# Varying a minibinder against an archaeal phosphohexomutase domain

Target sequence: MDPKLLSEGLEKIVGKNSTTDSTYGLRVSSEDSWVLVRESGTEPVLRVTAESKRPSVAGRIVKDTLALISRVLKGRT

Starting binder: MKIEFTLYQIQFELNEETNLAHLSVIGYDDDGKEVLRAKIGNFDLSDEEDIEKLEEILEELEKRLKKR

Predicted structure:
Amino acid sequence: MDPKLLSEGLEKIVGKNSTTDSTYGLRVSSEDSWVLVRESGTEPVLRVTAESKRPSVAGRIVKDTLALISRVLKGRT
Amino acid sequence: MKIEFTLYQIQFELNEETNLAHLSVIGYDDDGKEVLRAKIGNFDLSDEEDIEKLEEILEELEKRLKKR
């Protein structure tokens, strides 16, 4: 997975003035929301967690992140 | 005003070989105590109907969480 494509997409999803941290997977945060994408070390599985004060925002972030990941994986094969 | 849930986490595990995503919702109150945990199910990300169903389910969960 190309981490630059993923990080650029996540920054657009979370919004302007977001902060990106790649220390423990790829985490993109704003003041009221964040998303974290981590690879499983033992299986071809990605884990995505989105957190927000409002469930609709967290849901939108998850939906957009799933679409982004699907496009990135699809573009490779 | 009213007491609202402070934090919602939506987690999924995507299998890169099958494109199946298993989704869960976890809600926490102001004290950080888990007050909601729901398994949403598995969704095929290559199926547009599953993506649309996911959007509907998330909207419904928001309504239920706010009406508490």

The target was an alpha-D-phosphohexomutase C-terminal domain-containing protein from a Candidatus Bathyarchaeota archaeon. The first strand of the 68-residue binder paired with the target strand running from Val45 to Ser52, while the binder's helix lay against the target helix beginning at Pro55. Residues below are the binder's unless marked as the target's.

All structures and outcomes were computed, with each variant judged against the running best by a predicted interface score rather than an experiment.

## Variant 1

Tryptophan in place of Tyr8, leucine in place of Glu16 and aspartate in place of Lys63 ranked better, giving a new running best. Trp8 kept the backbone hydrogen bond to target Ser52 and the packing on target Pro55. Leu16 still rested on target Pro44 and Leu46 but removed a negative charge near target Glu39, plausibly easing repulsion. Position 63 had no steady contact either way.

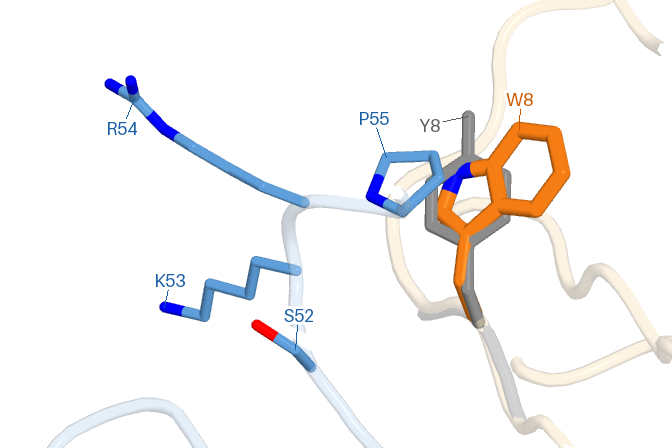
Tryptophan in place of Tyr8 near target Ser52 and Pro55, with the old side chain gray, the new one orange and target residues blue. In every panel, a dashed line is a polar contact in that particular model; some don't hold up in repeat predictions, and the text doesn't count them.

## Variant 2

With methionine in place of Gln9, isoleucine in place of Leu14 and lysine in place of Leu16, the design ranked far worse. The complex could not be modelled reliably, leaving the cause uncertain. Gln9 had hydrogen-bonded to target Glu51, and both leucines had made backbone bonds to the target.

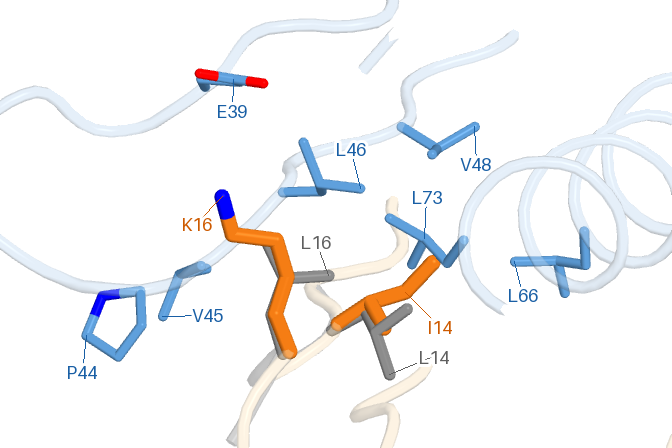
Lysine in place of Leu16 and isoleucine in place of Leu14, near target Pro44 and Leu46.

## Variant 3

Valine in place of Ile10, glutamine in place of Asp50 and lysine in place of Leu54 were inferior by the score. Val10 retained the backbone bond to target Ala50 and the packing on target Ala58 and Val62. Lys54 only grazed target Leu66, where leucine had packed, and position 50 had no steady contact. These small shifts offered no clear explanation.

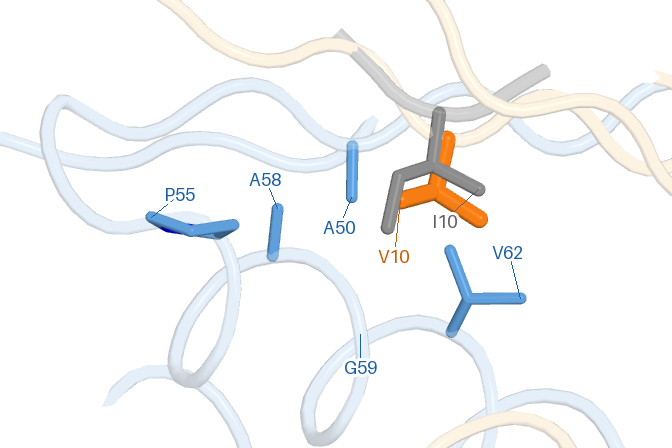
Valine in place of Ile10 beside target Ala50, Ala58 and Val62.

## Variant 4

The modelled interaction got stronger with phenylalanine in place of Leu45, threonine in place of Glu62 and glutamate in place of Lys66, and all three were carried forward. Phe45 lay against target Leu66 and Ser70, reaching a helix that leucine had only brushed. Unlike the lysine, Glu66 engaged the target, forming a salt bridge with its Arg54 and hydrogen bonds to the backbone and side chain of its Ser56. An acid should suit the exposed backbone amides at a helix's start. Thr62 kept the contact with target Pro55.

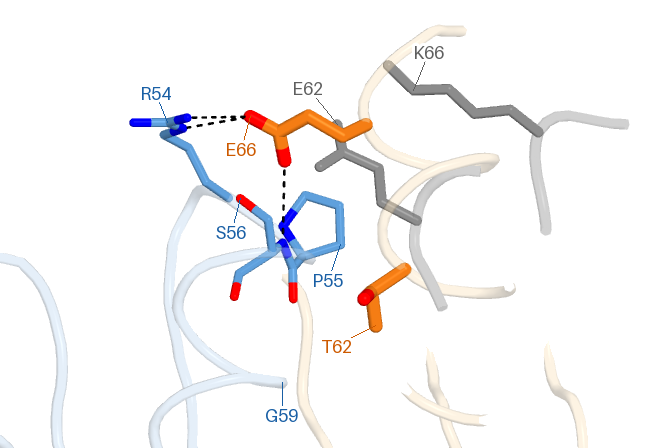
Glutamate in place of Lys66 and threonine in place of Glu62 near target Arg54, Pro55 and Ser56, with the old binder overlaid on the new pose.

## Variant 5

Leucine in place of Asn15, isoleucine in place of Leu16 and phenylalanine in place of Glu66 ranked much worse. No dependable pose emerged. Asn15 had contributed little contact, but phenylalanine could not have supplied the polar bonds of Glu66, and isoleucine changed the shape presented to target Pro44 and Leu46.

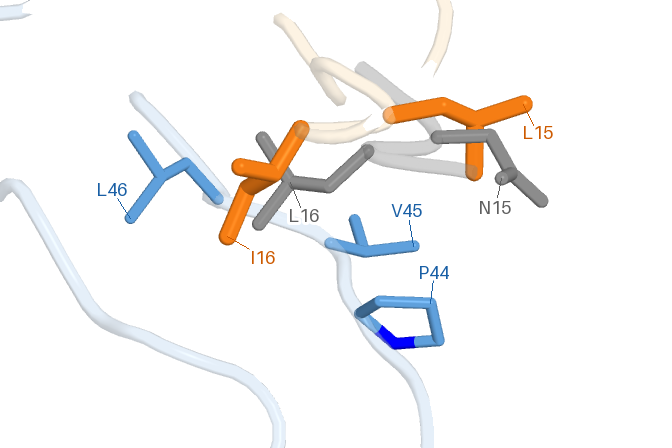
Isoleucine in place of Leu16 and leucine in place of Asn15, near target Pro44, Val45 and Leu46.

## Variant 6

Methionine in place of Gln9, tryptophan in place of Glu17 and serine in place of Leu65 greatly weakened the modelled interaction. Met9 reached target Trp34 but gave up the hydrogen bond to target Glu51. The small Ser65 lost hold of target Pro55, and neighbouring Glu66 lost its salt bridge. Trp17 touched target Pro44, as glutamate had.

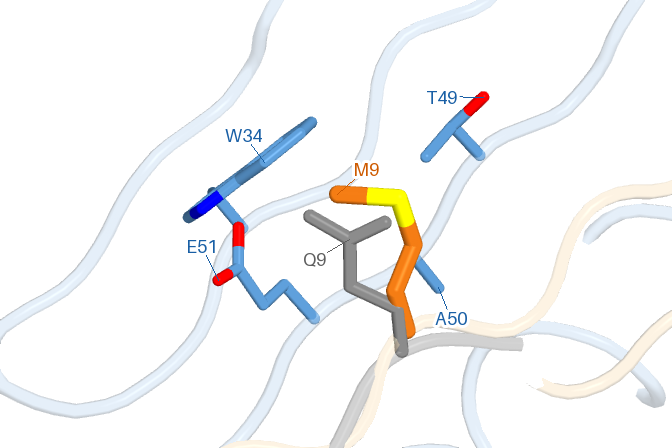
Methionine in place of Gln9 among target Trp34, Thr49 and Glu51.

## Variant 7

A variant with glutamate in place of Leu14, serine in place of Asn15 and methionine in place of Glu66 was far inferior by the score. Its placement was too uncertain to read contacts from. The replacements put charge where leucine had met the nonpolar target Leu46 and removed the charge that had paired with target Arg54, and either may have been costly.

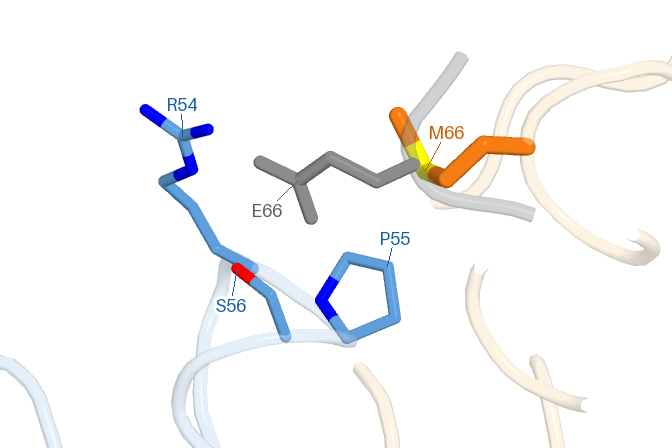
Methionine in place of Glu66 near target Arg54, Pro55 and Ser56.

## Variant 8

Isoleucine in place of Phe5, lysine in place of Asp30 and leucine in place of Glu55 left the ranking about level, so the running best stayed. Positions 5 and 30 had no steady contacts, and Leu55 leaned on target Lys63 as glutamate had. Phe45 lost its packing on the target helix without an evident net cost.

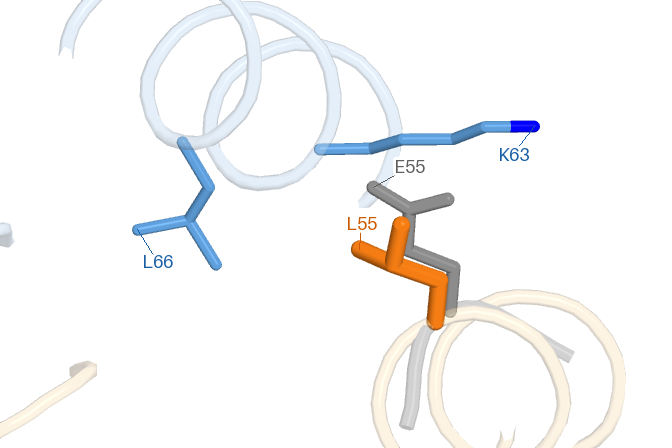
Leucine in place of Glu55 near target Lys63 and Leu66.

## Variant 9

The design ranked far worse with glutamine in place of Trp8, asparagine in place of Leu58 and alanine in place of Glu59. Gln8 only skimmed the target, losing both the backbone bond to its Ser52 and the ring's packing on its Arg54 and Pro55. Ala59 could not form the salt bridge to target Lys63, and the Glu66 bridge also disappeared. A new hydrogen bond from Asn58 to the backbone of target Gly59 apparently did not compensate.

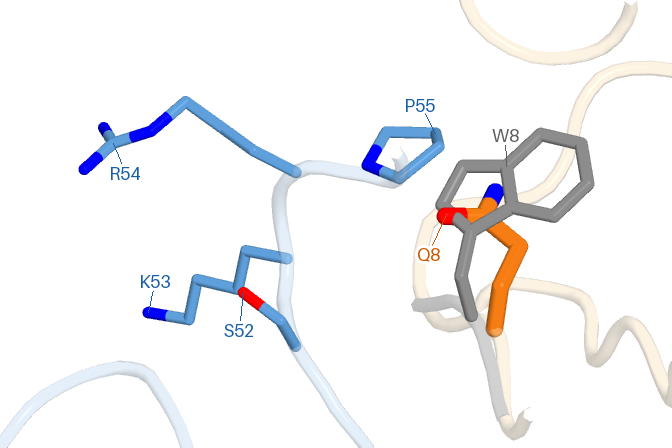
Glutamine in place of Trp8 near target Ser52, Arg54 and Pro55.

## Variant 10

Leucine in place of Asn15, methionine in place of Leu65 and aspartate in place of Glu66 weakened the modelled interaction. Leu15 remained marginal to the interface, and Met65 still met target Pro55. Asp66 kept the hydrogen bonds to target Ser56 but lost target Arg54 and Pro55, suggesting that the shorter acid lacked the necessary reach.

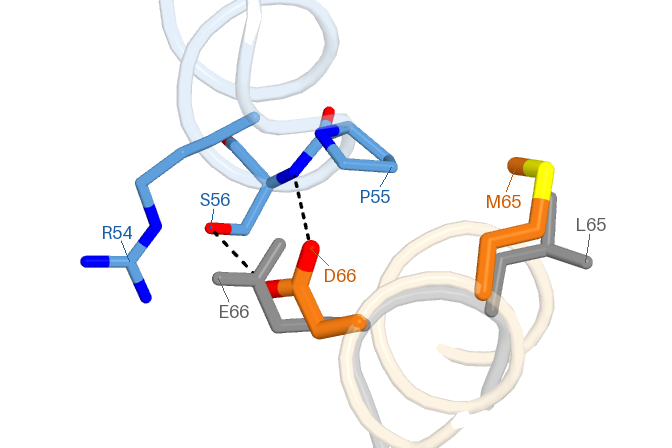
Aspartate in place of Glu66 and methionine in place of Leu65, near target Arg54, Pro55 and Ser56.

## Variant 11

Glutamate in place of Gln9, glycine in place of Phe12 and arginine in place of Glu66 ranked worse. Glu9 set a like charge beside target Glu51, where glutamine had hydrogen-bonded. Gly12 preserved the backbone bond to target Val48 but had no side chain to cover that residue or target Leu66. Arg66 found no steady partner. Any of these could have contributed.

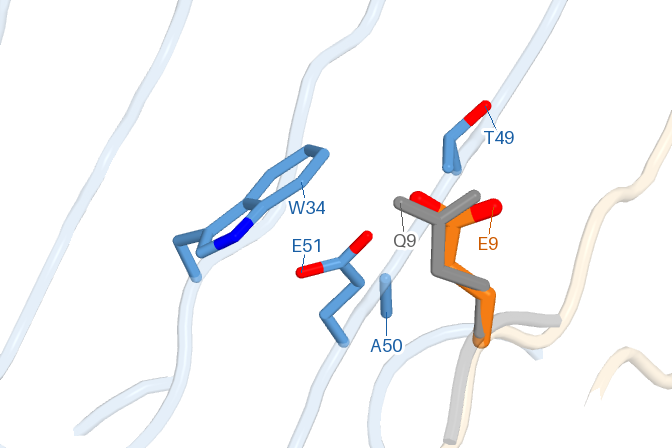
Glutamate in place of Gln9 beside target Thr49 and Glu51.

## Variant 12

Asparagine in place of Gln11, phenylalanine in place of Leu14 and arginine in place of Glu59 proved far inferior by the score. Asn11 gained a hydrogen bond to target Thr49, and Phe14 reached target Leu73 while keeping target Leu46. Arg59, however, lost the salt bridge to the similarly charged target Lys63. Contacts with target Glu51, Arg54 and Gly59 also slipped, perhaps reflecting a shifted fit.

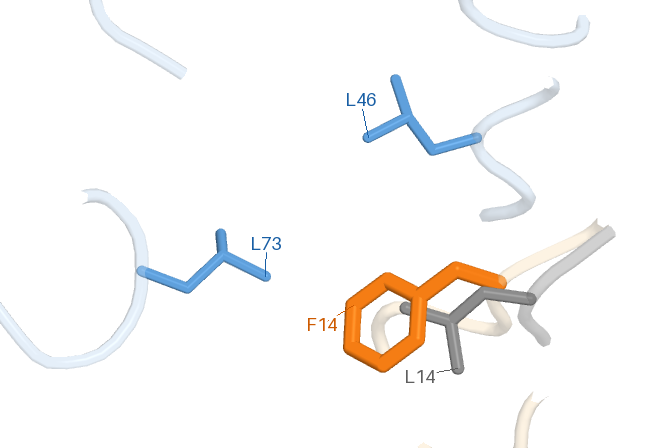
Phenylalanine in place of Leu14 near target Leu46 and Leu73.

## Variant 13

With asparagine in place of Leu16, glutamine in place of Leu65 and arginine in place of Glu66, the modelled interaction got much weaker. The prediction gave no trustworthy arrangement. Two leucines that had covered target prolines became polar, and the charge facing target Arg54 was reversed, so both ends of the interface may have suffered.

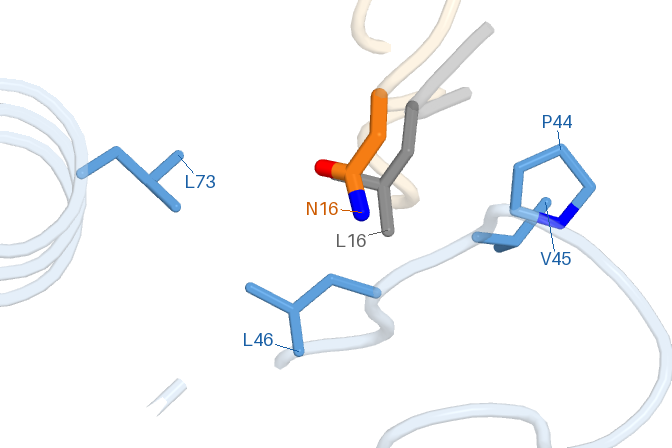
Asparagine in place of Leu16 near target Pro44, Leu46 and Leu73.

## Variant 14

Valine in place of Leu16, leucine in place of Phe45 and histidine in place of Glu66 ranked much worse. Val16 kept its predecessor's contacts and added target Leu73. Leu45 still packed against target Leu66 and made a backbone hydrogen bond to target Ser70. The clearest losses were at the helix end, where His66 touched only target Pro55 and Leu65 came away from that proline.

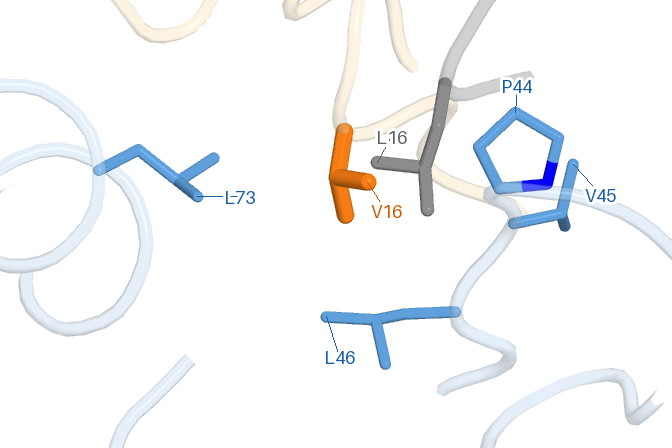
Valine in place of Leu16 near target Pro44, Leu46 and Leu73.

## Variant 15

The variant carrying alanine in place of Glu13, tyrosine in place of Glu17 and glutamine in place of Glu66 was inferior by the score. Tyr17 stayed on target Pro44, and Gln66 retained the hydrogen bonds to target Ser56. Two salt bridges were gone, however, from position 13 to target Arg47 and from position 66 to target Arg54, and their effects could not be separated.

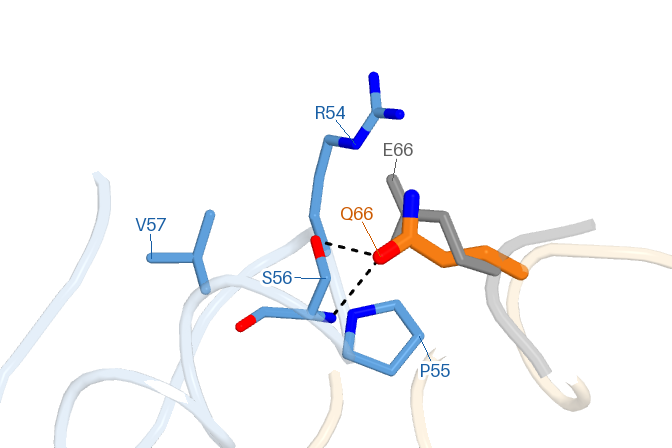
Glutamine in place of Glu66 near target Arg54, Pro55 and Ser56.

## Variant 16

Arginine in place of Gln11, arginine in place of Glu13 and aspartate in place of Glu59 made little difference to the score and were not kept. Arg11 still lay on target Thr49, and Asp59 preserved the salt bridge to target Lys63. Arg13 packed against target Val45 and Arg47 despite the like charge, suggesting that the bridge at position 13 was dispensable.

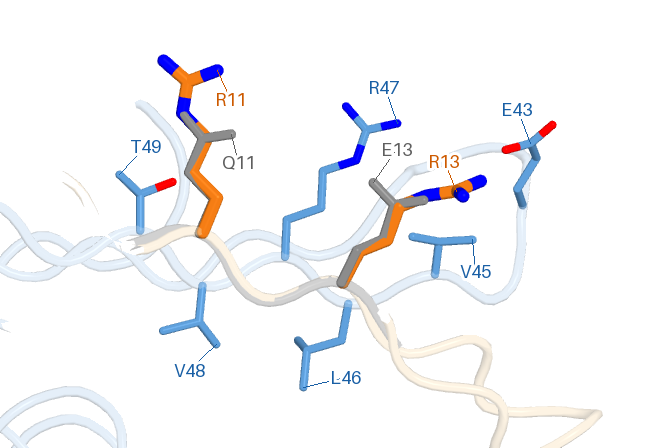
Arginine in place of both Glu13 and Gln11, near target Val45, Arg47 and Thr49.

## Variant 17

Valine in place of Ile10, glutamine in place of Glu13 and lysine in place of Leu54 were superior by the score and became the running best. Val10 kept isoleucine's contacts, while Lys54 had no steady partner. Gln13 exchanged the salt bridge to target Arg47 for a hydrogen bond and packing. Val10 and Lys54 had also appeared in variant 3, which ranked worse, but both the third replacement and the parent design differed, so Gln13 could not be credited alone.

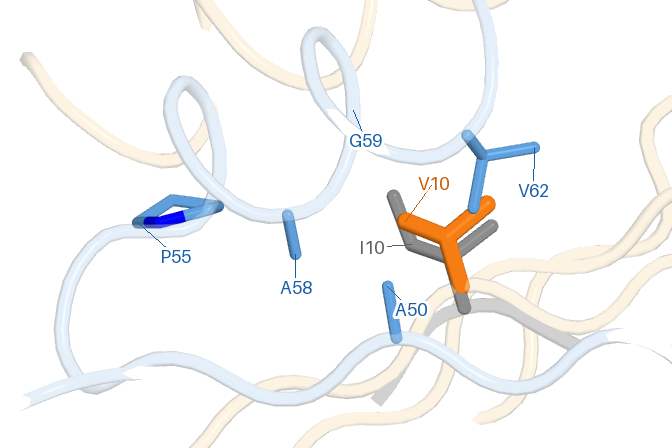
Valine in place of Ile10 beside target Ala50, Ala58 and Val62.

## Variant 18

Proline in place of Glu55, glutamate in place of Asp63 and tyrosine in place of Leu65 ranked far worse. Pro55 still touched target Lys63, but a proline could have strained the binder's helix. The bulkier Tyr65 lost leucine's contact with target Pro55. Position 63 remained only loosely in touch with target Ser56.

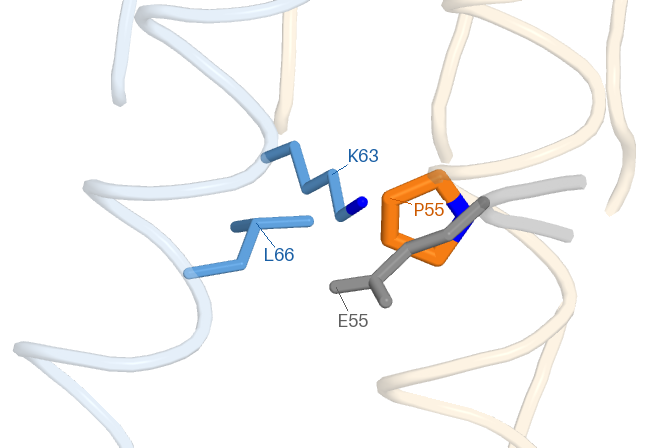
Proline in place of Glu55 near target Lys63 and Leu66.

## Variant 19

The modelled interaction got weaker with glutamine in place of Thr6, tyrosine in place of Phe45 and glutamine in place of Glu66. Position 6 hardly met target Lys53 in either form. Tyr45 hydrogen-bonded to the target helix backbone but gave up packing on target Leu66 and Ile69. Gln66 again kept the bonds to target Ser56 without the salt bridge to target Arg54.

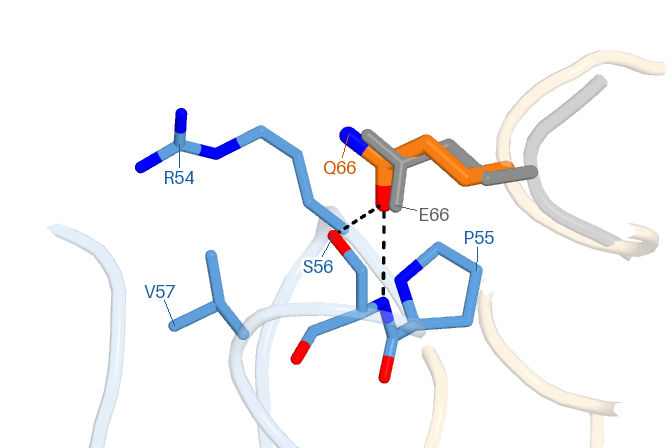
Glutamine in place of Glu66 near target Arg54, Pro55 and Ser56.

## The resulting design

Variant 17 was the best overall, combining its own replacements with those of variants 1 and 4. It ranked far better than the start, and its interface was predicted with confidence.

Final binder: MKIEFTLWQVQFQLNLETNLAHLSVIGYDDDGKEVLRAKIGNFDFSDEEDIEKKEEILEELTDRLEKR

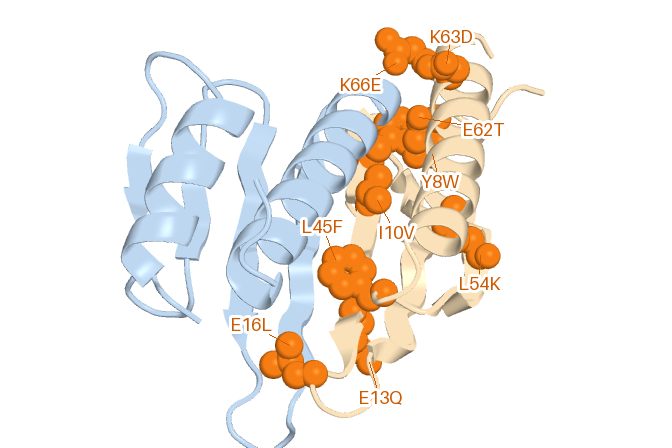
The whole final complex, with the target pale blue, the binder pale orange and side chains that differ from the start as orange spheres.

## What this target wants from a binder

Because replacements came in threes, these preferences are inferences. The predictions favored a paired strand, with binder positions 8, 10, 12, 14 and 16 making backbone bonds to target Ser52, Ala50, Val48, Leu46 and Pro44. Those positions carried hydrophobic side chains: an aromatic at 8, valine or isoleucine at 10, phenylalanine at 12 and leucine at 14 and 16. On the strand's other face, Gln9 suited target Glu51, while positions 11 and 13 appeared more tolerant.

Against the target helix, the predictions favored phenylalanine at 45, an acid at 59 facing target Lys63, and leucine at 65 on target Pro55. The most consistent pattern was glutamate at 66, which combined the charge and reach to engage target Arg54 and Ser56 together. Every variant that replaced it ranked worse, even with aspartate or glutamine.

The predictions argued against stripping the hydrophobic strand positions, exchanging the leucines at 14, 16 or 65, replacing Gln9 with methionine or glutamate, and removing or reversing the negative charge at 59 or 66.